Biochemist: The target is the sulfur carrier protein ThiS from Chlorobiaceae: MSTIHITLNGQKRELPSGSSVADLLKLESADSLKVAVVVNEQIVRPDDRASHLLQKSDQVEILVFAGGG

The starting binder is a nanobody: QLQLVESGGGLVQAGGSLRLSCTASGSTDVMGWFRQGPGKEREFVAYINTNGGYIYYADSVKGRFTISRDNAKNTLYLQMNSLKSEDTAVYYCAAIIRDDDREYFVWGKGTRVTVSS

Computed backbone of the complex, before any changes:
Amino acid sequence: MSTIHITLNGQKRELPSGSSVADLLKLESADSLKVAVVVNEQIVRPDDRASHLLQKSDQVEILVFAGGG
Amino acid sequence: QLQLVESGGGLVQAGGSLRLSCTASGSTDVMGWFRQGPGKEREFVAYINTNGGYIYYADSVKGRFTISRDNAKNTLYLQMNSLKSEDTAVYYCAAIIRDDDREYFVWGKGTRVTVSS
């Protein structure tokens, strides 16, 4: 079983190879929050998160919007 | 069009401090700072959500930098203390805004910070 390393909000994070953005949101308990997700300076919209596979060295930001909306 | 303008960059000795500002031409949701050092890719520094309830820092700056915002002035700040030569970079203000259920990134043009030993 292989893993990859990404940077999440400026901090190193290890994930199983083949993890999606949606998988990451669940692991971080952010899947029920109103968030913007940015991968390598590109926004990944909700409809794309389950199919967007993370790659080693990806820079990811999970950014929570204020007030729950 | 939303515009972001950074200021406050300059030359400073290691161990010194600088305060960066970023003024937005209108209301913004999430704002943050990124930086690009010589020969490096642009990297995340810090972000702050609209009401300041969520703030994150990159490990490389945690404890030395403080992000804040003044929504009445549409201005984002980055207080940089205990500066190191590795903090030398162009610092970019960034915002993500939501419009008609679309989200998009807006970048500033950057302000240069040089830390000399």
């Amino acid at each position: 079983m292989s893993t990859i390393h990404i940077t999440l909000n400026g901090q190193k994070r290890e994930l199983p190879s083949g993890s999606s953005v949606a998988d990451l949101l669940k692991l971080e308990s952010a899947d029920s929050l109103k968030v913007a997700v940015v991968v390598n300076e590109q926004i990944v919209r909700p409809d794309d998160r389950a199919s967007h596979l993370l790659q080693k060295s990806d820079q990811v930001e999970i950014l929570v919007f204020a007030g729950g909306g | 069009q939303l515009q972001l303008v950074e200021s406050g960059g300059g030359l400073v000795q290691a161990g010194g401090s600088l305060r960066l500002s970023c003024t937005a031409s209108g209301s913004t949701d999430v704002m943050g700072w990124f930086r690009q050092g010589p020969g490096k890719e642009r990297e995340f520094v810090a972000y702050i959500n609209t009401n300041g309830g969520y703030i994150y820092y990159a490990d490389s700056v945690k404890g030395r930098f403080t992000i804040s915002r003044d929504n009445a002035k549409n201005t984002l700040y980055l207080q940089m203390n205990s500066l190191k030569s590795e903090d030398t970079a162009v610092y970019y203000c960034a915002a993500i805004i939501r419009d008609d259920d679309r989200e998009y990134f807006v970048w500033g043009k950057g302000t240069r910070v040089t830390v000399s030993s």

How does it sit on the target?

Structural biologist: Every structure and outcome here is a computed prediction, untested by experiment. Numbering runs sequentially along each chain, with no antibody scheme. The binder's V30, Y47 and I96 gather around the target's L63, while its D29, R98 and E103 meet target F65. Binder D59 makes a backbone hydrogen bond with target G10, and binder R42 and E103 form salt bridges with target E41 and R45, respectively.

Biochemist: The first trial is R102P, at a binder arginine that only grazes target R45. What happens?

Structural biologist: It ranks far below the parent, meaning the best design so far, and has no reliable pose. With so little contact to lose, the likely problem is proline constraining the binder's loop.

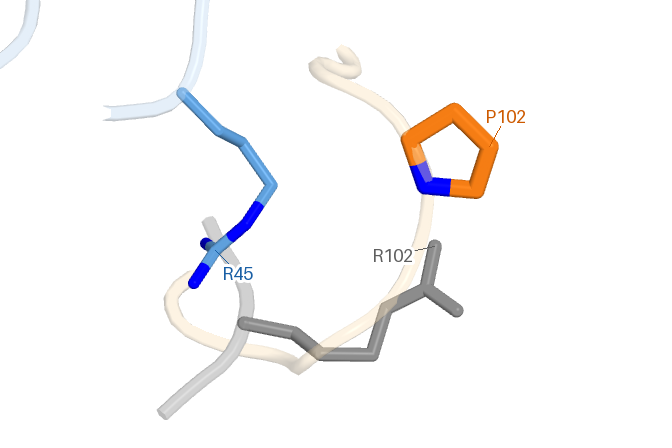
R102P near target R45, with the old side chain gray, the new one orange and target residues blue. In every panel, a dashed line is a polar contact in that particular model; the description keeps to bonds found in a majority of the models.

Biochemist: Binder Y47 rests on target L63 and hydrogen-bonds to the backbone of V64. What about Y47I?

Structural biologist: Predicted binding is much weaker, and the binder's placement becomes uncertain. Isoleucine is hydrophobic, but probably cannot replace tyrosine's broad ring and hydroxyl.

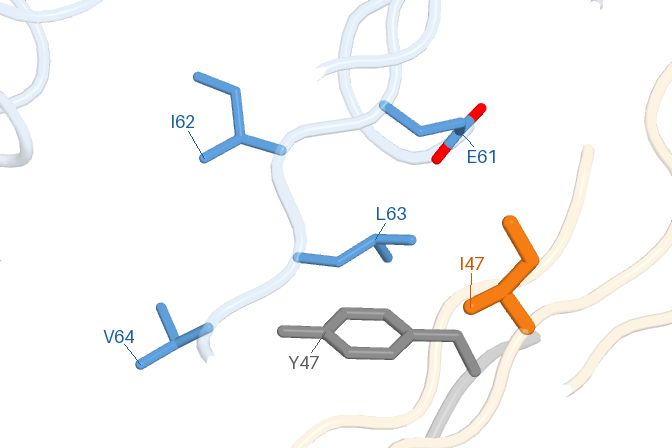
Y47I beside target E61, I62, L63 and V64.

Biochemist: And Y104P, where the binder's tyrosine just brushes target I43?

Structural biologist: That is expected to hurt badly. No dependable complex emerges. The slight contact hardly explains this, so proline may be disturbing the loop's backbone.

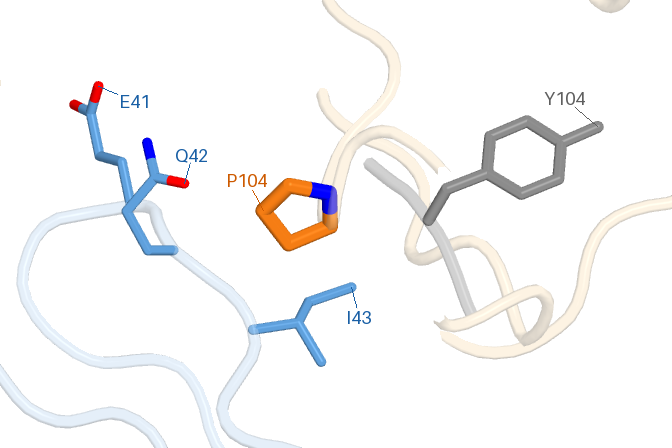
Y104P with target E41, Q42 and I43.

Biochemist: Y47E puts an acid where the binder's ring meets target L63 and V64. How does it rank?

Structural biologist: Far lower, without a trustworthy pose. Glutamate can accept hydrogen bonds, but burying its charge against hydrophobic side chains is probably costly.

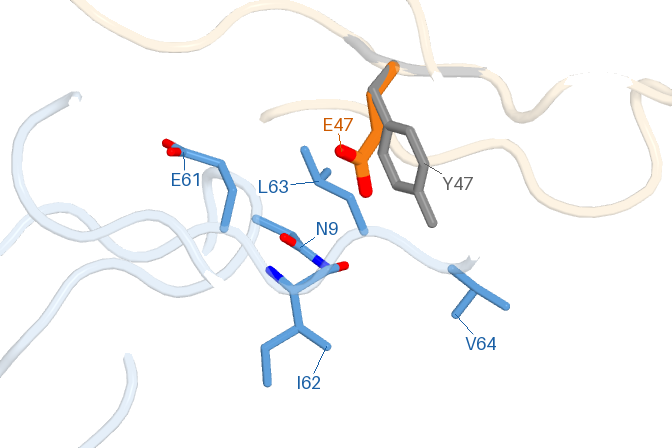
Y47E among target N9, E61, I62, L63 and V64.

Biochemist: What does the shorter acid, Y47D, do in place of those same tyrosine contacts?

Structural biologist: The modelled interaction gets much weaker, again with no settled arrangement. Aspartate presumably brings the same charge penalty and fills even less of the ring's space.

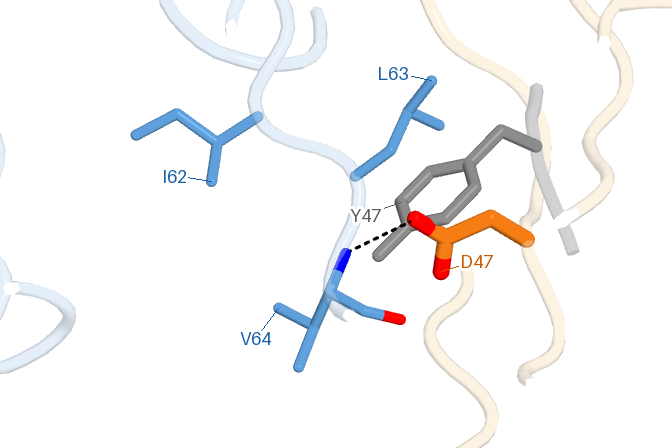
Y47D next to target I62, L63 and V64.

Biochemist: Binder E103 lies against target I43 and F65 and pairs with R45. What comes of E103L?

Structural biologist: It is predicted to weaken binding sharply, leaving the binder's position uncertain. Leucine could offer hydrophobic contact but cannot form the salt bridge, which suggests that the charge matters.

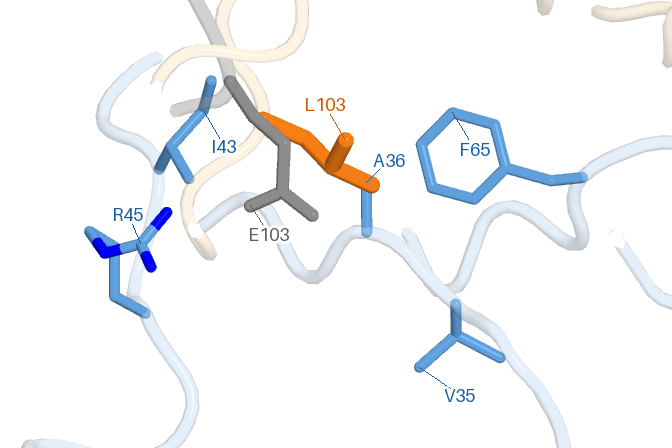
E103L with target A36, I43, R45 and F65.

Biochemist: Binder F105 sits against target V38. How does F105L fare?

Structural biologist: Predicted binding is much stronger, and this becomes the parent. L105 nestles against target E41 and I43, and binder R102 now leans on target R45. A smaller, aliphatic side chain may fit here more easily than a rigid ring.

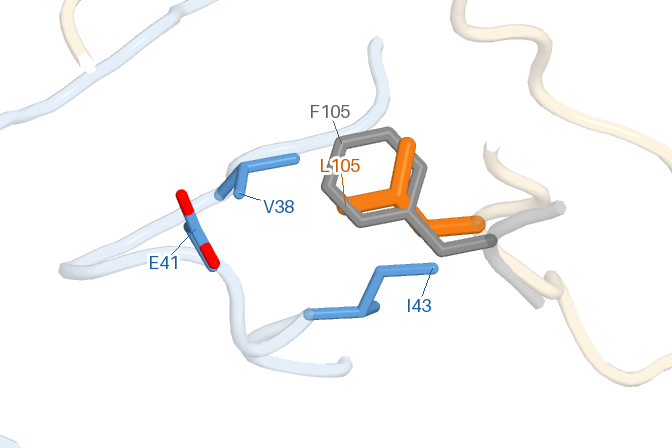
F105L beside target V38, E41 and I43.

Biochemist: Binder I96 touches target A36, L63 and F65. What does I96W do?

Structural biologist: The ranking hardly moves, so isoleucine stays. Tryptophan keeps target L63 and trades A36 and F65 for V38. Binder R102 also loses its contact with target R45, along with the closeness of their like charges. The gains and losses may cancel.

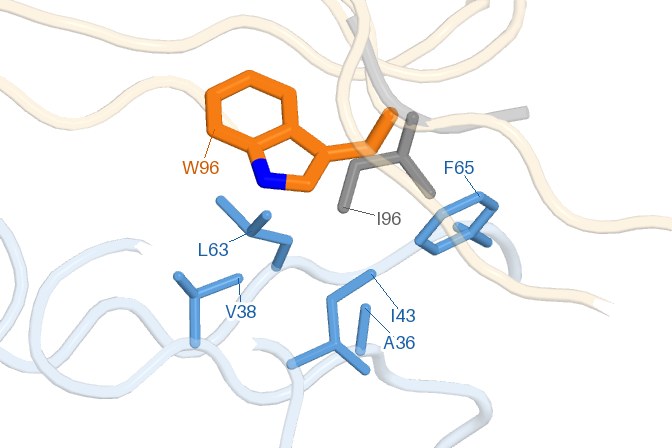
I96W among target A36, V38, I43, L63 and F65.

Biochemist: And L105M, replacing the binder leucine that meets target E41 and I43?

Structural biologist: Predicted binding is about the same, and the parent keeps leucine. Methionine contacts target V38, as phenylalanine does, and binder R102 parts from target R45. Leucine's advantage over phenylalanine may therefore owe more to its aliphatic shape than to those particular contacts.

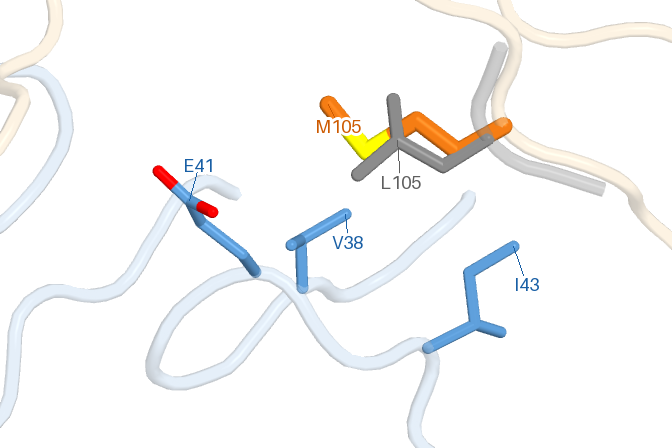
L105M near target V38, E41 and I43.

Biochemist: Binder Y54 covers target V64. What follows from Y54E?

Structural biologist: A steep fall in rank, with no clear placement of the binder. A carboxylate is probably a poor substitute for an aromatic ring against valine.

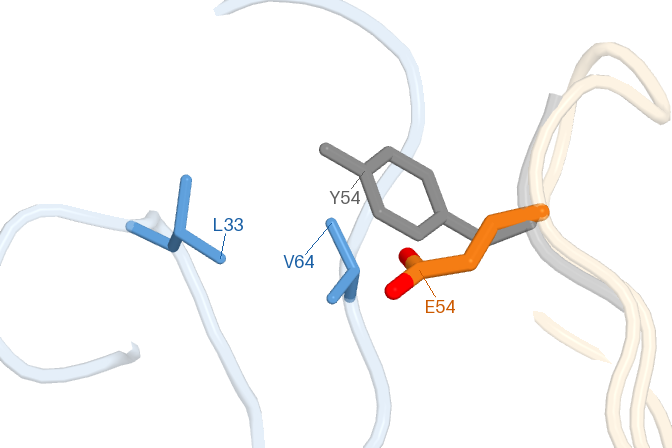
Y54E with target L33 and V64.

Biochemist: What about Y47P, at the binder tyrosine that engages target L63 and the V64 backbone?

Structural biologist: It is expected to hurt greatly, and the complex is poorly defined. Proline may distort the strand, but all four replacements remove both ring and hydroxyl, which is the simpler shared explanation.

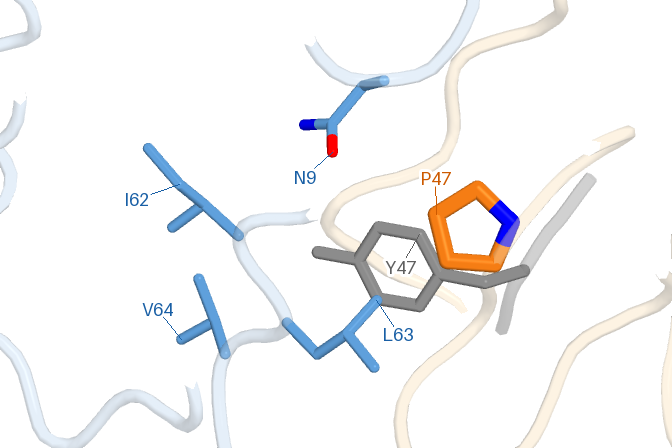
Y47P alongside target N9, I62, L63 and V64.

Biochemist: Binder N49 makes only glancing contact with target V64, F65 and A66. How does N49L do?

Structural biologist: The modelled interaction gets far weaker, and no pose is convincing. Those light contacts don't explain it. Perhaps asparagine's polar amide supports the neighbouring binder loop.

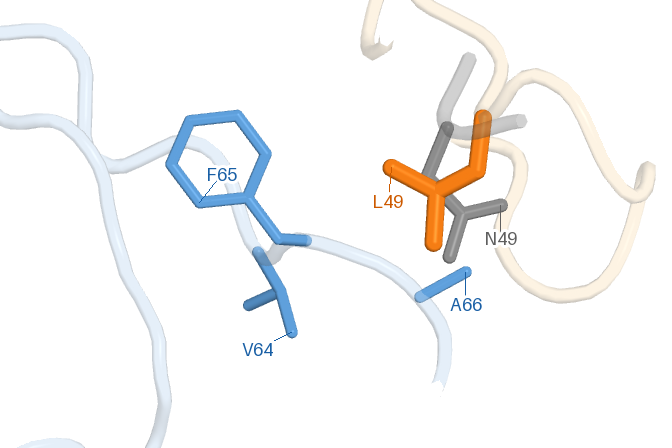
N49L near target V64, F65 and A66.

Biochemist: L105K puts a positive charge where the binder's leucine touches target E41 and I43. What is the result?

Structural biologist: It ranks much lower. Lysine forms a salt bridge with target E61, but leucine's packing disappears, binder I96 loses target A36, and binder R102 loses target R45. The charge pair apparently cannot repay the loss of a hydrophobic side chain here.

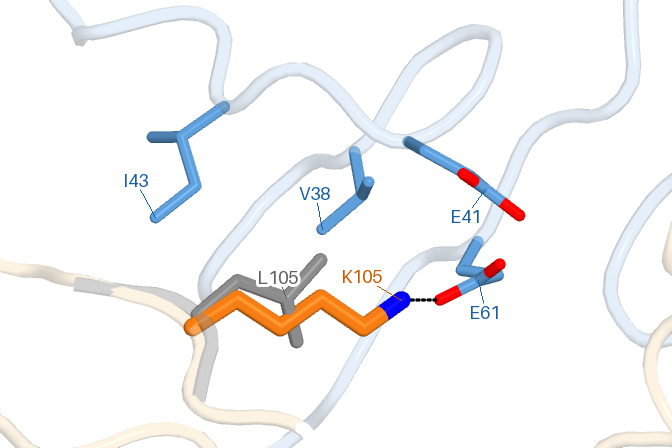
L105K with target V38, E41, I43 and E61.

Biochemist: Binder D99 has no lasting contact with the target. What happens with D99R?

Structural biologist: It is predicted to strengthen binding, and joins F105L in the parent. Arginine finds no consistent partner either, so contacts don't explain the gain. An effect on loop shape or overall charge is possible.

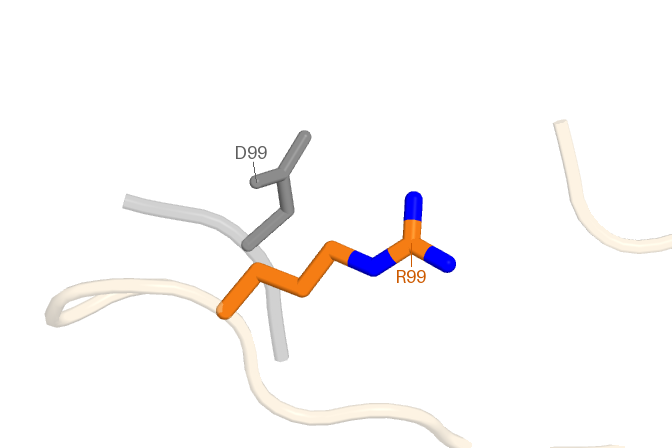
D99R on the binder, with no target residue close enough to draw.

Biochemist: In this parent, binder I96 rests on target L63 and F65. How does I96F compare?

Structural biologist: Predicted binding is weaker, so isoleucine remains. Phenylalanine keeps both contacts and adds target V38. Binder Y47 gains a hydrogen bond to the target's I62 backbone, and binder N51 and E103 reach target A66 and A36, respectively. However, binder L105 loses target I43. Since tryptophan is tolerated in the earlier parent, size alone is an unlikely cause, and this ring may instead unsettle its neighbours' fit.

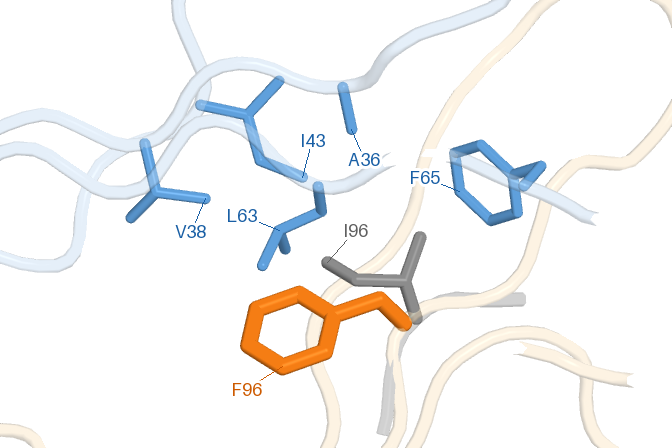
I96F among target A36, V38, I43, L63 and F65.

Biochemist: Binder V30 also lies against target L63 and F65. What does V30S do?

Structural biologist: It ranks far lower, and the binder has no well-defined position. Serine is smaller and polar, so it probably leaves this hydrophobic patch poorly covered.

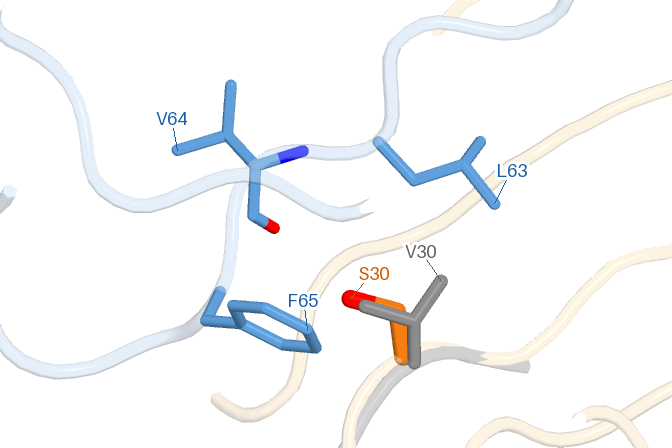
V30S beside target L63, V64 and F65.

Biochemist: Binder Y56 now only skims target N9. What about Y56S?

Structural biologist: The modelled interaction gets stronger, and the edit is carried forward. Serine sits against target N9 and hydrogen-bonds to it, although binder F44 loses target G10. The short side chain seems to put its hydroxyl at a suitable distance from the amide.

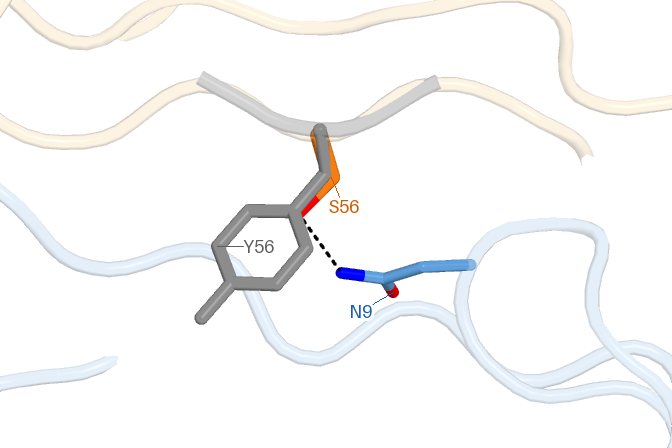
Y56S next to target N9.

Biochemist: And S56L, replacing the binder serine that touches and hydrogen-bonds to target N9?

Structural biologist: That is expected to hurt, so serine stays. Leucine still touches target N9, but its side chain cannot make the hydrogen bond, which likely accounts for the drop.

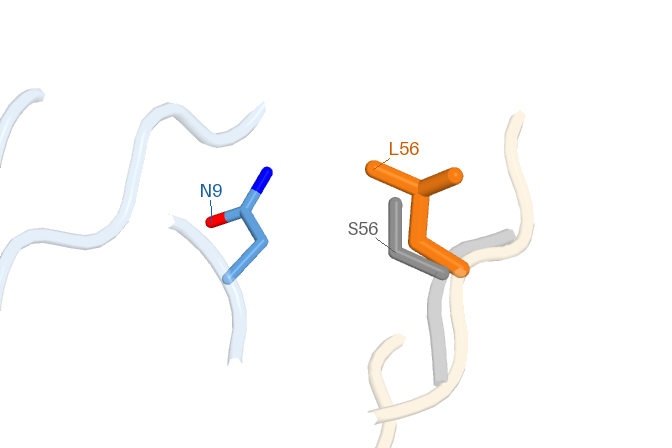
S56L with target N9.

Biochemist: Which design comes out best, and what does this target want from a binder?

Structural biologist: The best is F105L/D99R/Y56S, which ranks far above the start and has a confidently predicted interface: QLQLVESGGGLVQAGGSLRLSCTASGSTDVMGWFRQGPGKEREFVAYINTNGGYISYADSVKGRFTISRDNAKNTLYLQMNSLKSEDTAVYYCAAIIRRDDREYLVWGKGTRVTVSS

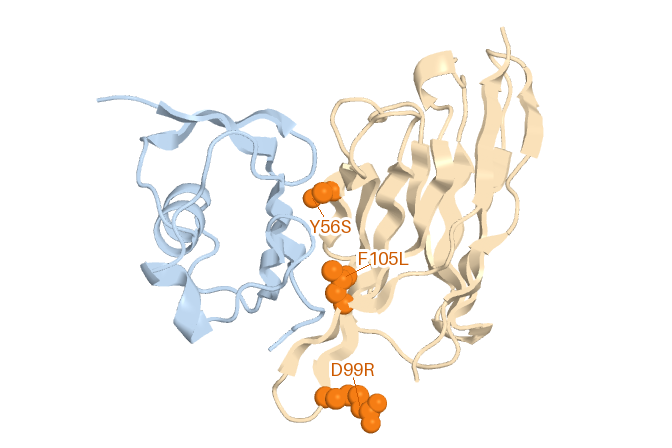
The final complex, with the target pale blue, the binder pale orange and the side chains changed by F105L/D99R/Y56S as orange spheres.

The predictions favor hydrophobic cover for target L63, V64 and F65. On the binder, that means valine at 30, tyrosines at 47 and 54, and isoleucine at 96, where tryptophan is tolerated but phenylalanine ranks lower. Near target V38, E41 and I43, they favor leucine or methionine at binder position 105 over phenylalanine or lysine.

Around that core, they favor matched polar partners: binder E103 for target R45, and a small hydrogen-bonding serine at binder position 56 for target N9. Arginine is preferred to aspartate at binder position 99, for reasons the contacts don't reveal.

They disfavor putting charged or small polar side chains on the hydrophobic patch, proline at binder positions 102 and 104, and leucine in place of binder N49. Even a residue that scarcely meets the target may not be free to change.